# Designing a minibinder for an Escherichia coli DUF4145 protein

The target is a DUF4145 domain-containing protein from Escherichia coli.

Target sequence: MVILCRRVLDISTKKLLGDEAGKESLSQRIQMIYKKGLITEQMKEWAHIVRIDANKAVHTDEVFTPIEASQILSFTEMFLVYAFTLPAMVAARREQKRSDTASI

Starting minibinder: SEKEEIKRYFAEQEEAGIREMVEVARKHGIDAEESDFLAVTNSEAKTRKLDELLEKFKAKGLPEKAADEIVAIFIAIYPAIQYRLAN

Folding the sequences together gives this model.
């Protein structure tokens, strides 16, 4: 589960950067989207926590508590809301206004 | 109304994305159905349910690249899913 949260961040940060994604690491992509103003400083810090915790899950026998796993999951989904859902809602409203204008 | 037009726009995005995820899985011999992905998109723990579904498909031979394609589609329709649940 934590590993999928990292994969979601990996794919989503590439989507946010588009052509700029290149061969950058997840750590570099998080910094790039922060510098572009696409996420807040707090979101950057949490994305790094998810990245680091996913590495621990791969390399250790350490078991995450249900609370720790829930926090990582909650952040990952909030990241999707902030970075994708809210901008898409704005874009959908603009698309409807353009369509209405073109119909007249 | 404008609100209903936005609802329809997002509903179409989600429907198309669910079909695309099914098609990716079926391309690799996985007997997936739209209901498998609807169980994910309607869950309170969507990322957990998606993980469970993809691990099941990987156990049946789904390549990691195909799992990544499904995740990419899920991310693309995530706004539509959230809009539907909020409205």
């Amino acid at each position: 589960m934590v590993i999928l949260c990292r994969r979601v961040l990996d794919i989503s940060t590439k989507k946010l950067l588009g052509d700029e994604a290149g061969k950058e690491s997840l750590s570099q992509r998080i910094q790039m989207i922060y510098k572009k103003g696409l996420i807040t400083e707090q979101m950057k810090e949490w994305a790094h926590i998810v990245r680091i915790d996913a590495n621990k899950a791969v390399h250790t026998d350490e078991v995450f508590t249900p609370i720790e796993a829930s926090q990582i999951l909650s952040f990952t989904e909030m990241f999707l809301v902030y970075a994708f859902t809210l901008p898409a809602m704005v874009a959908a409203r603009r698309e409807q206004k353009r369509s209405d204008t073109a119909s007249i | 109304s404008e609100k209903e037009e936005i609802k329809r726009y997002f509903a179409e995005q989600e429907e198309a994305g669910i079909r695309e995820m099914v098609e990716v899985a079926r391309k690799h011999g996985i007997d997936a159905e739209e209901s498998d992905f609807l169980a994910v998109t309607n869950s309170e723990a969507k990322t957990r349910k998606l993980d469970e579904l993809l691990e099941k498909f990987k156990a049946k031979g789904l390549p990691e690249k195909a799992a990544d394609e499904i995740v990419a589609i899920f991310i693309a329709i995530y706004p539509a899913i959230q809009y539907r649940l909020a409205n």

All structures and effects described here come from computer modelling of the interface, not from measurement.

## Binder helices 4 and 1

What does A72S, in the binder's helix 4, do to the starting design?

It is predicted to strengthen binding. Ala72 only grazes the target's Ile11 and Lys15, whereas serine hydrogen-bonds to Lys15. That bond probably outweighs the contacts binder Thr47 and Gln82 lose elsewhere. This variant becomes the template, the best design so far, on which further mutations are made.

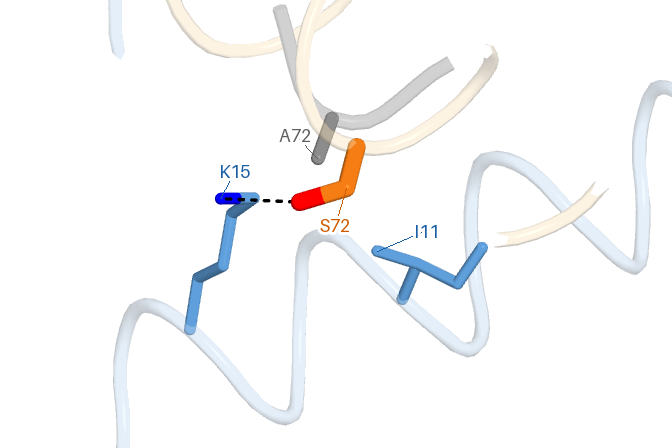
A72S beside target Ile11 and Lys15, with the old side chain in gray, the new one in orange and target residues in blue. Throughout, dashed lines are the polar contacts of just the one model drawn; the text goes by what most predictions agree on, which may be fewer bonds.

How does the template respond to F10S in helix 1 together with E64Q in helix 4?

Predicted affinity falls. Phe10 rests against target Ala88, but serine finds no lasting contact. Glutamine still touches target Arg7, without the charge for Glu64's salt bridge. Binder Glu2 and Glu5 also lose their bonds to the target. Either mutation could be responsible, and neither is kept.

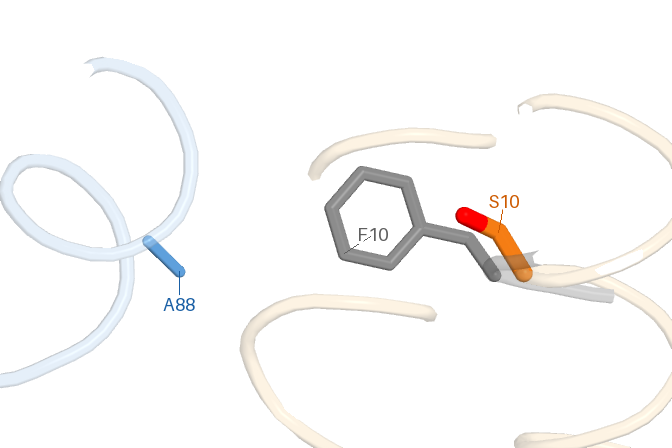
F10S with target Ala88.

## Helix 3 and the loop before it

What follows from D51L in helix 3?

The variant is a poorer predicted binder and is dropped. Asp51 hydrogen-bonds to the backbone of target Met1 and leans on Leu4. Leucine lies against Met1, Leu4 and Val8 but cannot form that bond, which the extra nonpolar contact apparently fails to replace.

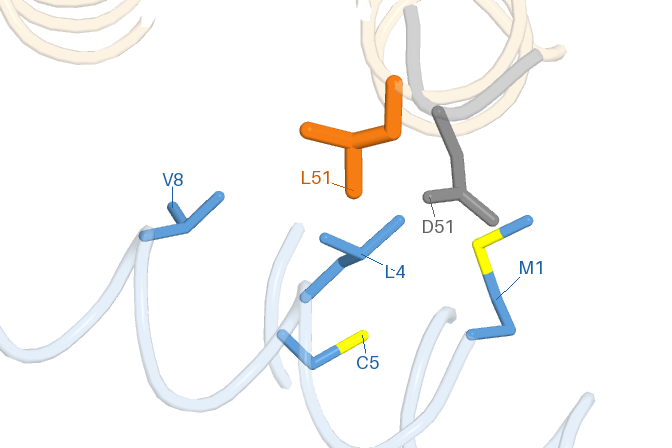
D51L with target Met1, Leu4, Cys5 and Val8.

What is the effect of A45D, in the loop?

Predicted binding is essentially unchanged, so the template stays. Ala45 has no consistent partner, and aspartate only brushes target Glu77. Binder Lys46 and Thr47 gain backbone hydrogen bonds to Glu77 while Glu64 loses its salt bridge to target Arg7, changes that may offset each other.

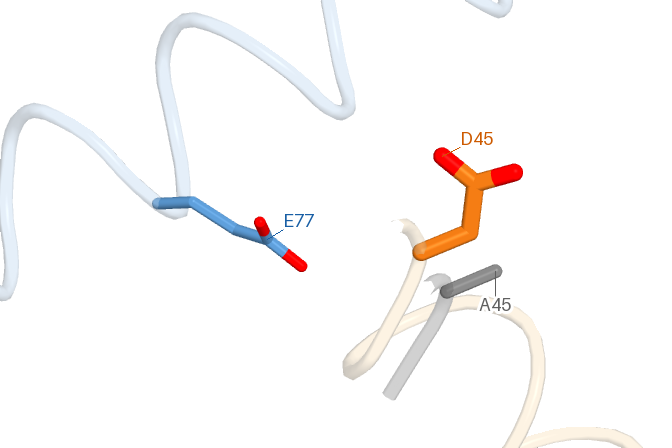
A45D with target Glu77.

## The helix 4 face and its neighbors

What happens when R48K in helix 3 is paired with V71I in helix 4?

The pair brings a predicted gain, and both mutations enter the template. Lysine lies against target Met1, as Arg48 does. Val71 touches target Arg7, Val8 and Ile11, while the slightly larger isoleucine trades Arg7 for Leu4. That looks like a better hydrophobic fit, although this variant alone cannot separate the two mutations.

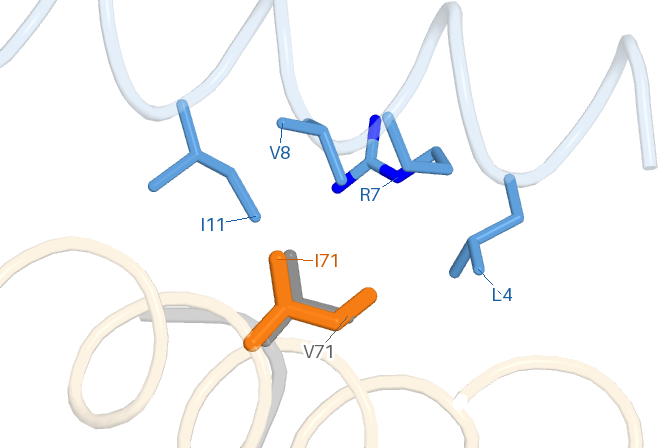
V71I with target Leu4, Arg7, Val8 and Ile11.

How does Y78R, in helix 4, fare?

It is expected to be a much weaker binder and is discarded. Tyr78 sits against target Leu80. Arginine keeps that contact and even adds a salt bridge to target Glu77, while binder Phe10 slips off Ala88. A flexible, charged side chain is plausibly a poor substitute for an aromatic ring on this nonpolar surface.

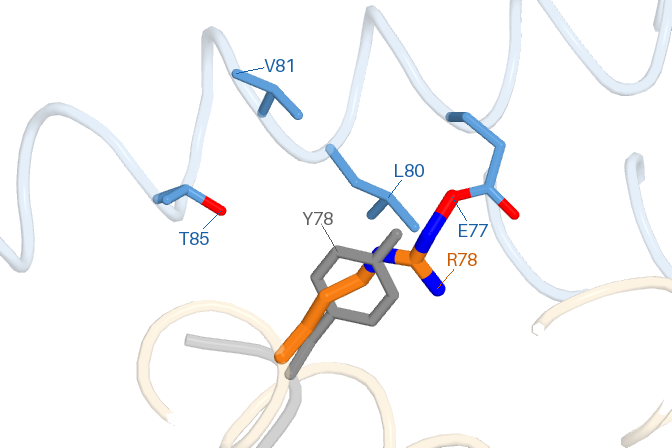
Y78R with target Glu77, Leu80, Val81 and Thr85.

Where does F10N, in helix 1, leave the design?

The result is a predicted loss, so Phe10 stays. Its ring covers target Ala88 and Ala92, whereas asparagine holds no stable contact, and binder Tyr83 also leaves target Met89. Like serine earlier, asparagine seems too small and polar for this patch.

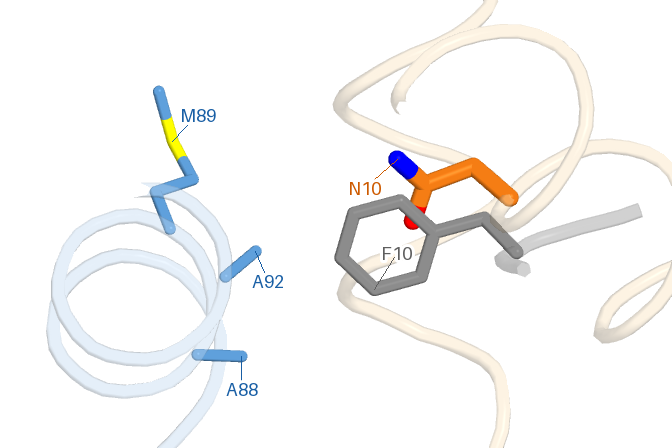
F10N with target Ala88, Met89 and Ala92.

What does D68I do in helix 4?

It is predicted to weaken binding and is not retained. Asp68 forms a salt bridge with target Arg7 and touches Ile11. Isoleucine preserves only the Ile11 contact, which suggests that the negative charge is what matters here.

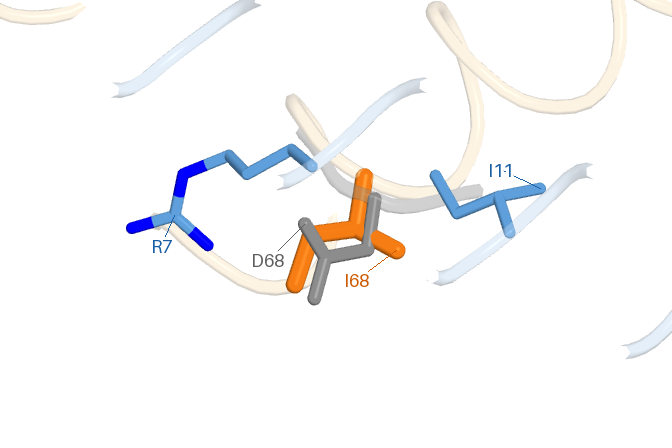
D68I with target Arg7 and Ile11.

What if I71V restores the original valine while Lys48 stays?

Predicted affinity drops, and the template keeps Ile71. Valine still meets target Val8 and Ile11 but no longer reaches Leu4. Because only position 71 changes, this comparison supports isoleucine as a contributor to the earlier paired gain.

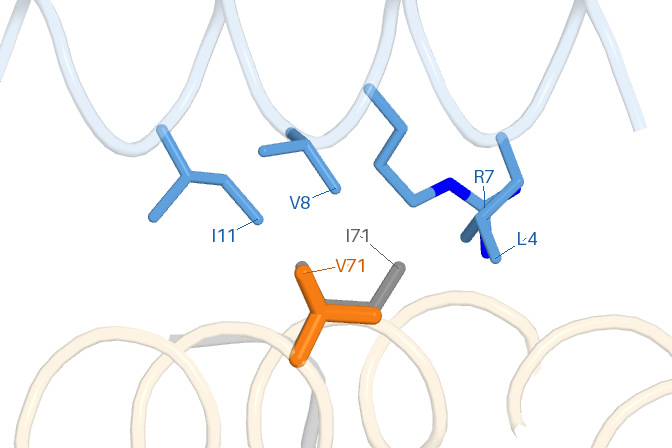
I71V with target Leu4, Arg7, Val8 and Ile11.

## Across helices 3 and 4

What comes of T47L in helix 3?

This variant is a better predicted binder and becomes the template. Thr47 touches target Leu73 and hydrogen-bonds to Glu77. Leucine spreads over Leu73, Thr76 and Glu77, and a backbone hydrogen bond maintains the polar link to Glu77. The broader packing probably accounts for the gain, with the threonine hydroxyl being dispensable.

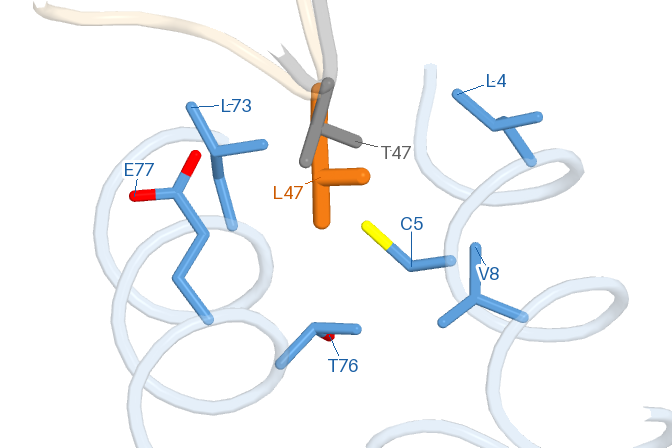
T47L with target Leu4, Cys5, Val8, Leu73, Thr76 and Glu77.

How does the new template take A45S in the loop combined with D51L?

The combination is expected to be a weaker binder, and both mutations are dropped. Serine, like Ala45, hardly meets target Glu77. Leu51 touches target Met1 and Leu4 but again gives up the hydrogen bond to the Met1 backbone, and binder Ile71 loses Leu4. D51L is the likelier cause, given its earlier result alone.

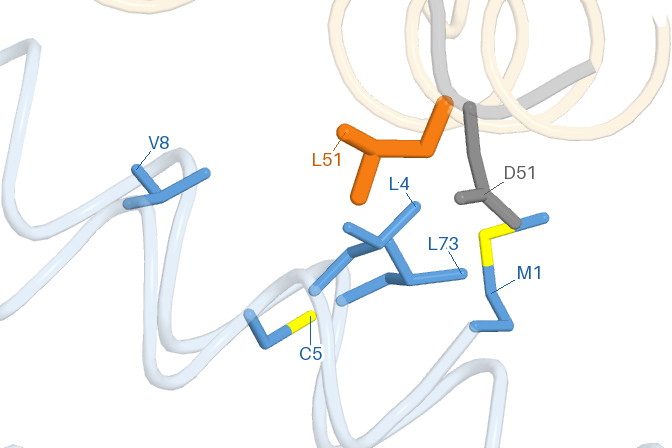
D51L with target Met1, Leu4, Cys5, Val8 and Leu73.

What does I75M, in helix 4, change?

Predicted affinity falls sharply, so Ile75 stays. It nestles among target Val8, Ile11, Ser12, Lys15, Leu80 and Phe84, and methionine keeps all of these except Lys15. Binder Asp68 also loses Ile11, and Ser72 loses its backbone hydrogen bond to Lys15. The site may need isoleucine's compact, branched shape to seat the surrounding helix.

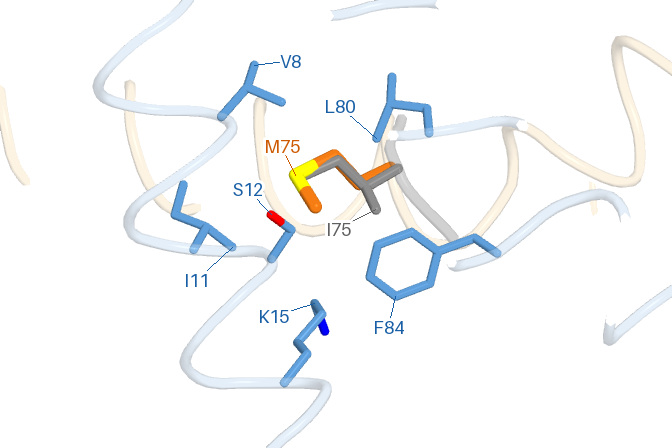
I75M with target Val8, Ile11, Ser12, Lys15, Leu80 and Phe84.

And what of D68Q, in the same helix?

It gives a predicted loss and is set aside. Glutamine lacks Asp68's salt bridge to target Arg7 and only skims Ile11. With both a polar and a nonpolar neutral replacement faring worse, the missing charge is the simplest explanation.

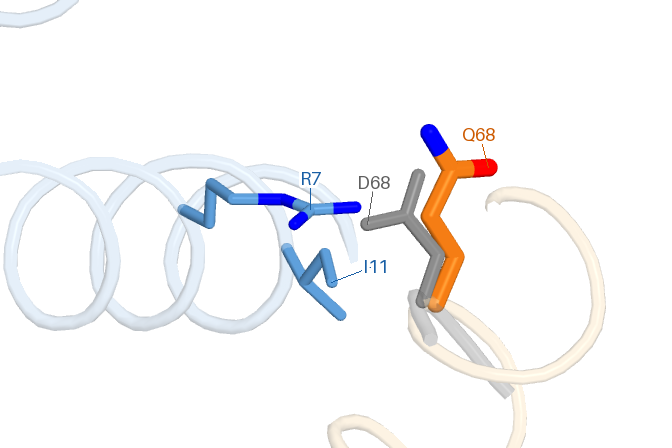
D68Q with target Arg7 and Ile11.

## The start of helix 1

How does E5H compare with the template?

Predicted affinity holds about level, and the mutation is not adopted. Glu5 hydrogen-bonds to target Gln96, while histidine simply rests against it. Either that bond contributes little or the ring's contact compensates.

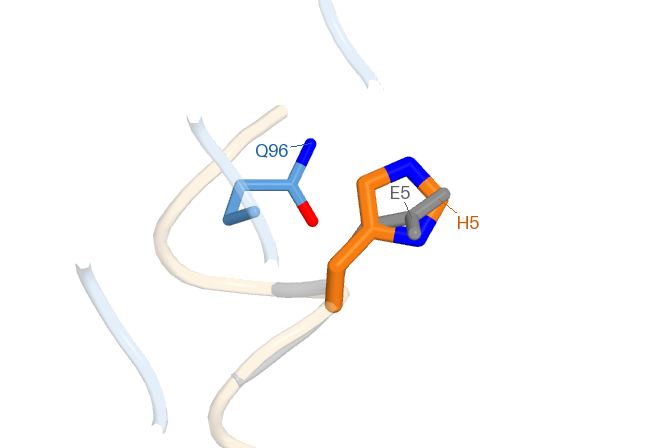
E5H with target Gln96.

What about E2D, nearby?

It makes no clear difference to predicted binding, so Glu2 remains. Glutamate forms a salt bridge with target Arg93 and touches Gln96. The shorter aspartate loses both and sits near the like charge of target Asp100. The contacts would suggest a penalty, so perhaps this edge of the interface bears little load.

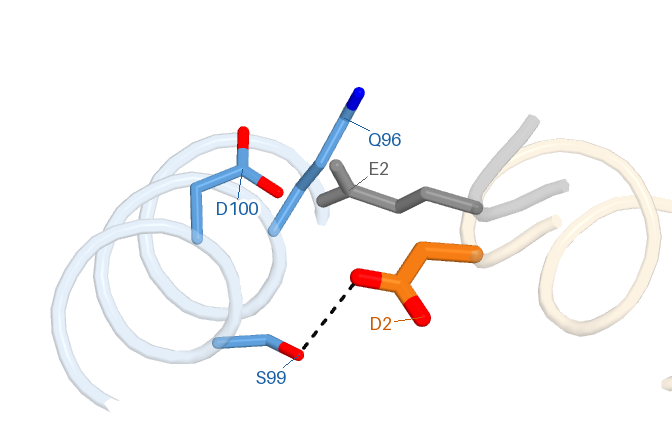
E2D with target Gln96, Ser99 and Asp100, with the old binder overlaid on the new pose.

## Helix 4 at positions 71 and 78

What is the result of I71F?

The variant is a far poorer predicted binder and is rejected. Ile71 fits against target Leu4, Val8 and Ile11, whereas phenylalanine exchanges Val8 for Arg7. Binder Leu47 shifts from Thr76 and Glu77 to Leu80, and Asp51 loses its hydrogen bond to Met1. The ring is probably too bulky, disturbing the fit of helix 3.

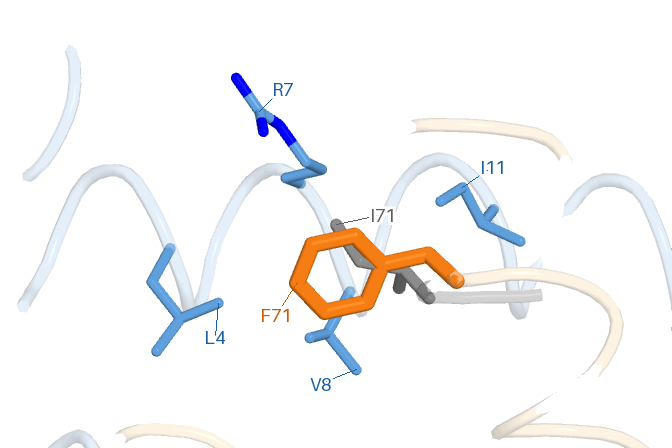
I71F with target Leu4, Arg7, Val8 and Ile11.

How does Y78V turn out?

It is predicted to weaken binding, so Tyr78 stays. Valine still touches target Leu80, and binder Gln82 gains a contact with Val81, so the contacts alone do not explain the loss. Taken with Y78R, it suggests that the broad aromatic ring matters beyond merely reaching Leu80.

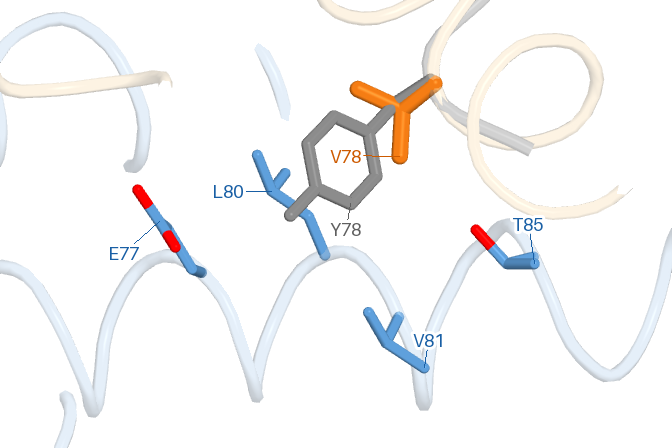
Y78V with target Glu77, Leu80, Val81 and Thr85.

## The whole interface

The best design carries T47L, R48K, V71I and A72S. It is expected to be a much stronger binder than the starting design, and its interface is modelled with confidence.

Final minibinder: SEKEEIKRYFAEQEEAGIREMVEVARKHGIDAEESDFLAVTNSEAKLKKLDELLEKFKAKGLPEKAADEIISIFIAIYPAIQYRLAN

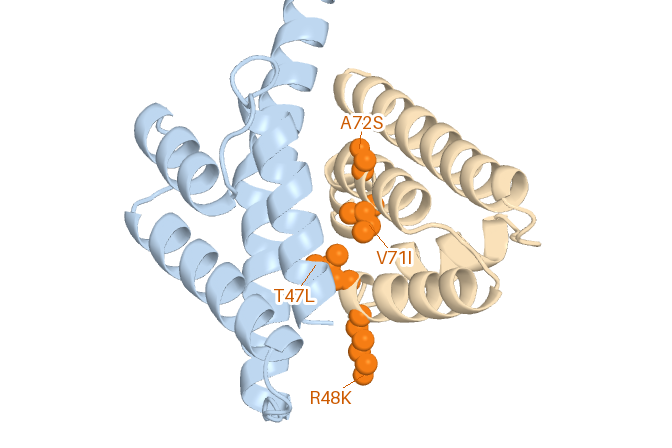
The final complex, with the target in pale blue, the binder in pale orange and side chains that differ from the start as orange spheres.

The predictions favor a closely fitted hydrophobic center on binder helix 4. Ile75 occupies the site around target Val8, Ile11, Leu80 and Phe84, where even methionine is costly. Position 71 suits isoleucine, with valine apparently too short and phenylalanine too large. Tyr78 is preferred against target Leu80 over a charged or smaller side chain. Beyond helix 4, the models favor leucine at 47 against target Leu73 and Thr76, and phenylalanine at 10 over Ala88, Met89 and Ala92. Binder Pro79, Gln82 and Tyr83 also contact the target but are untested.

Around this center, the predictions favor specific polar partners: Asp68 for target Arg7, Ser72 for Lys15 and Asp51 for the Met1 backbone. Binder positions 2, 5 and 45 appear more tolerant, and Lys48 has no separately established benefit. The changes to avoid, according to the models, are removing the charge at 68, trading the hydrogen bond at 51 for nonpolar bulk, placing small polar residues at 10, and altering side-chain shape at 71, 75 or 78.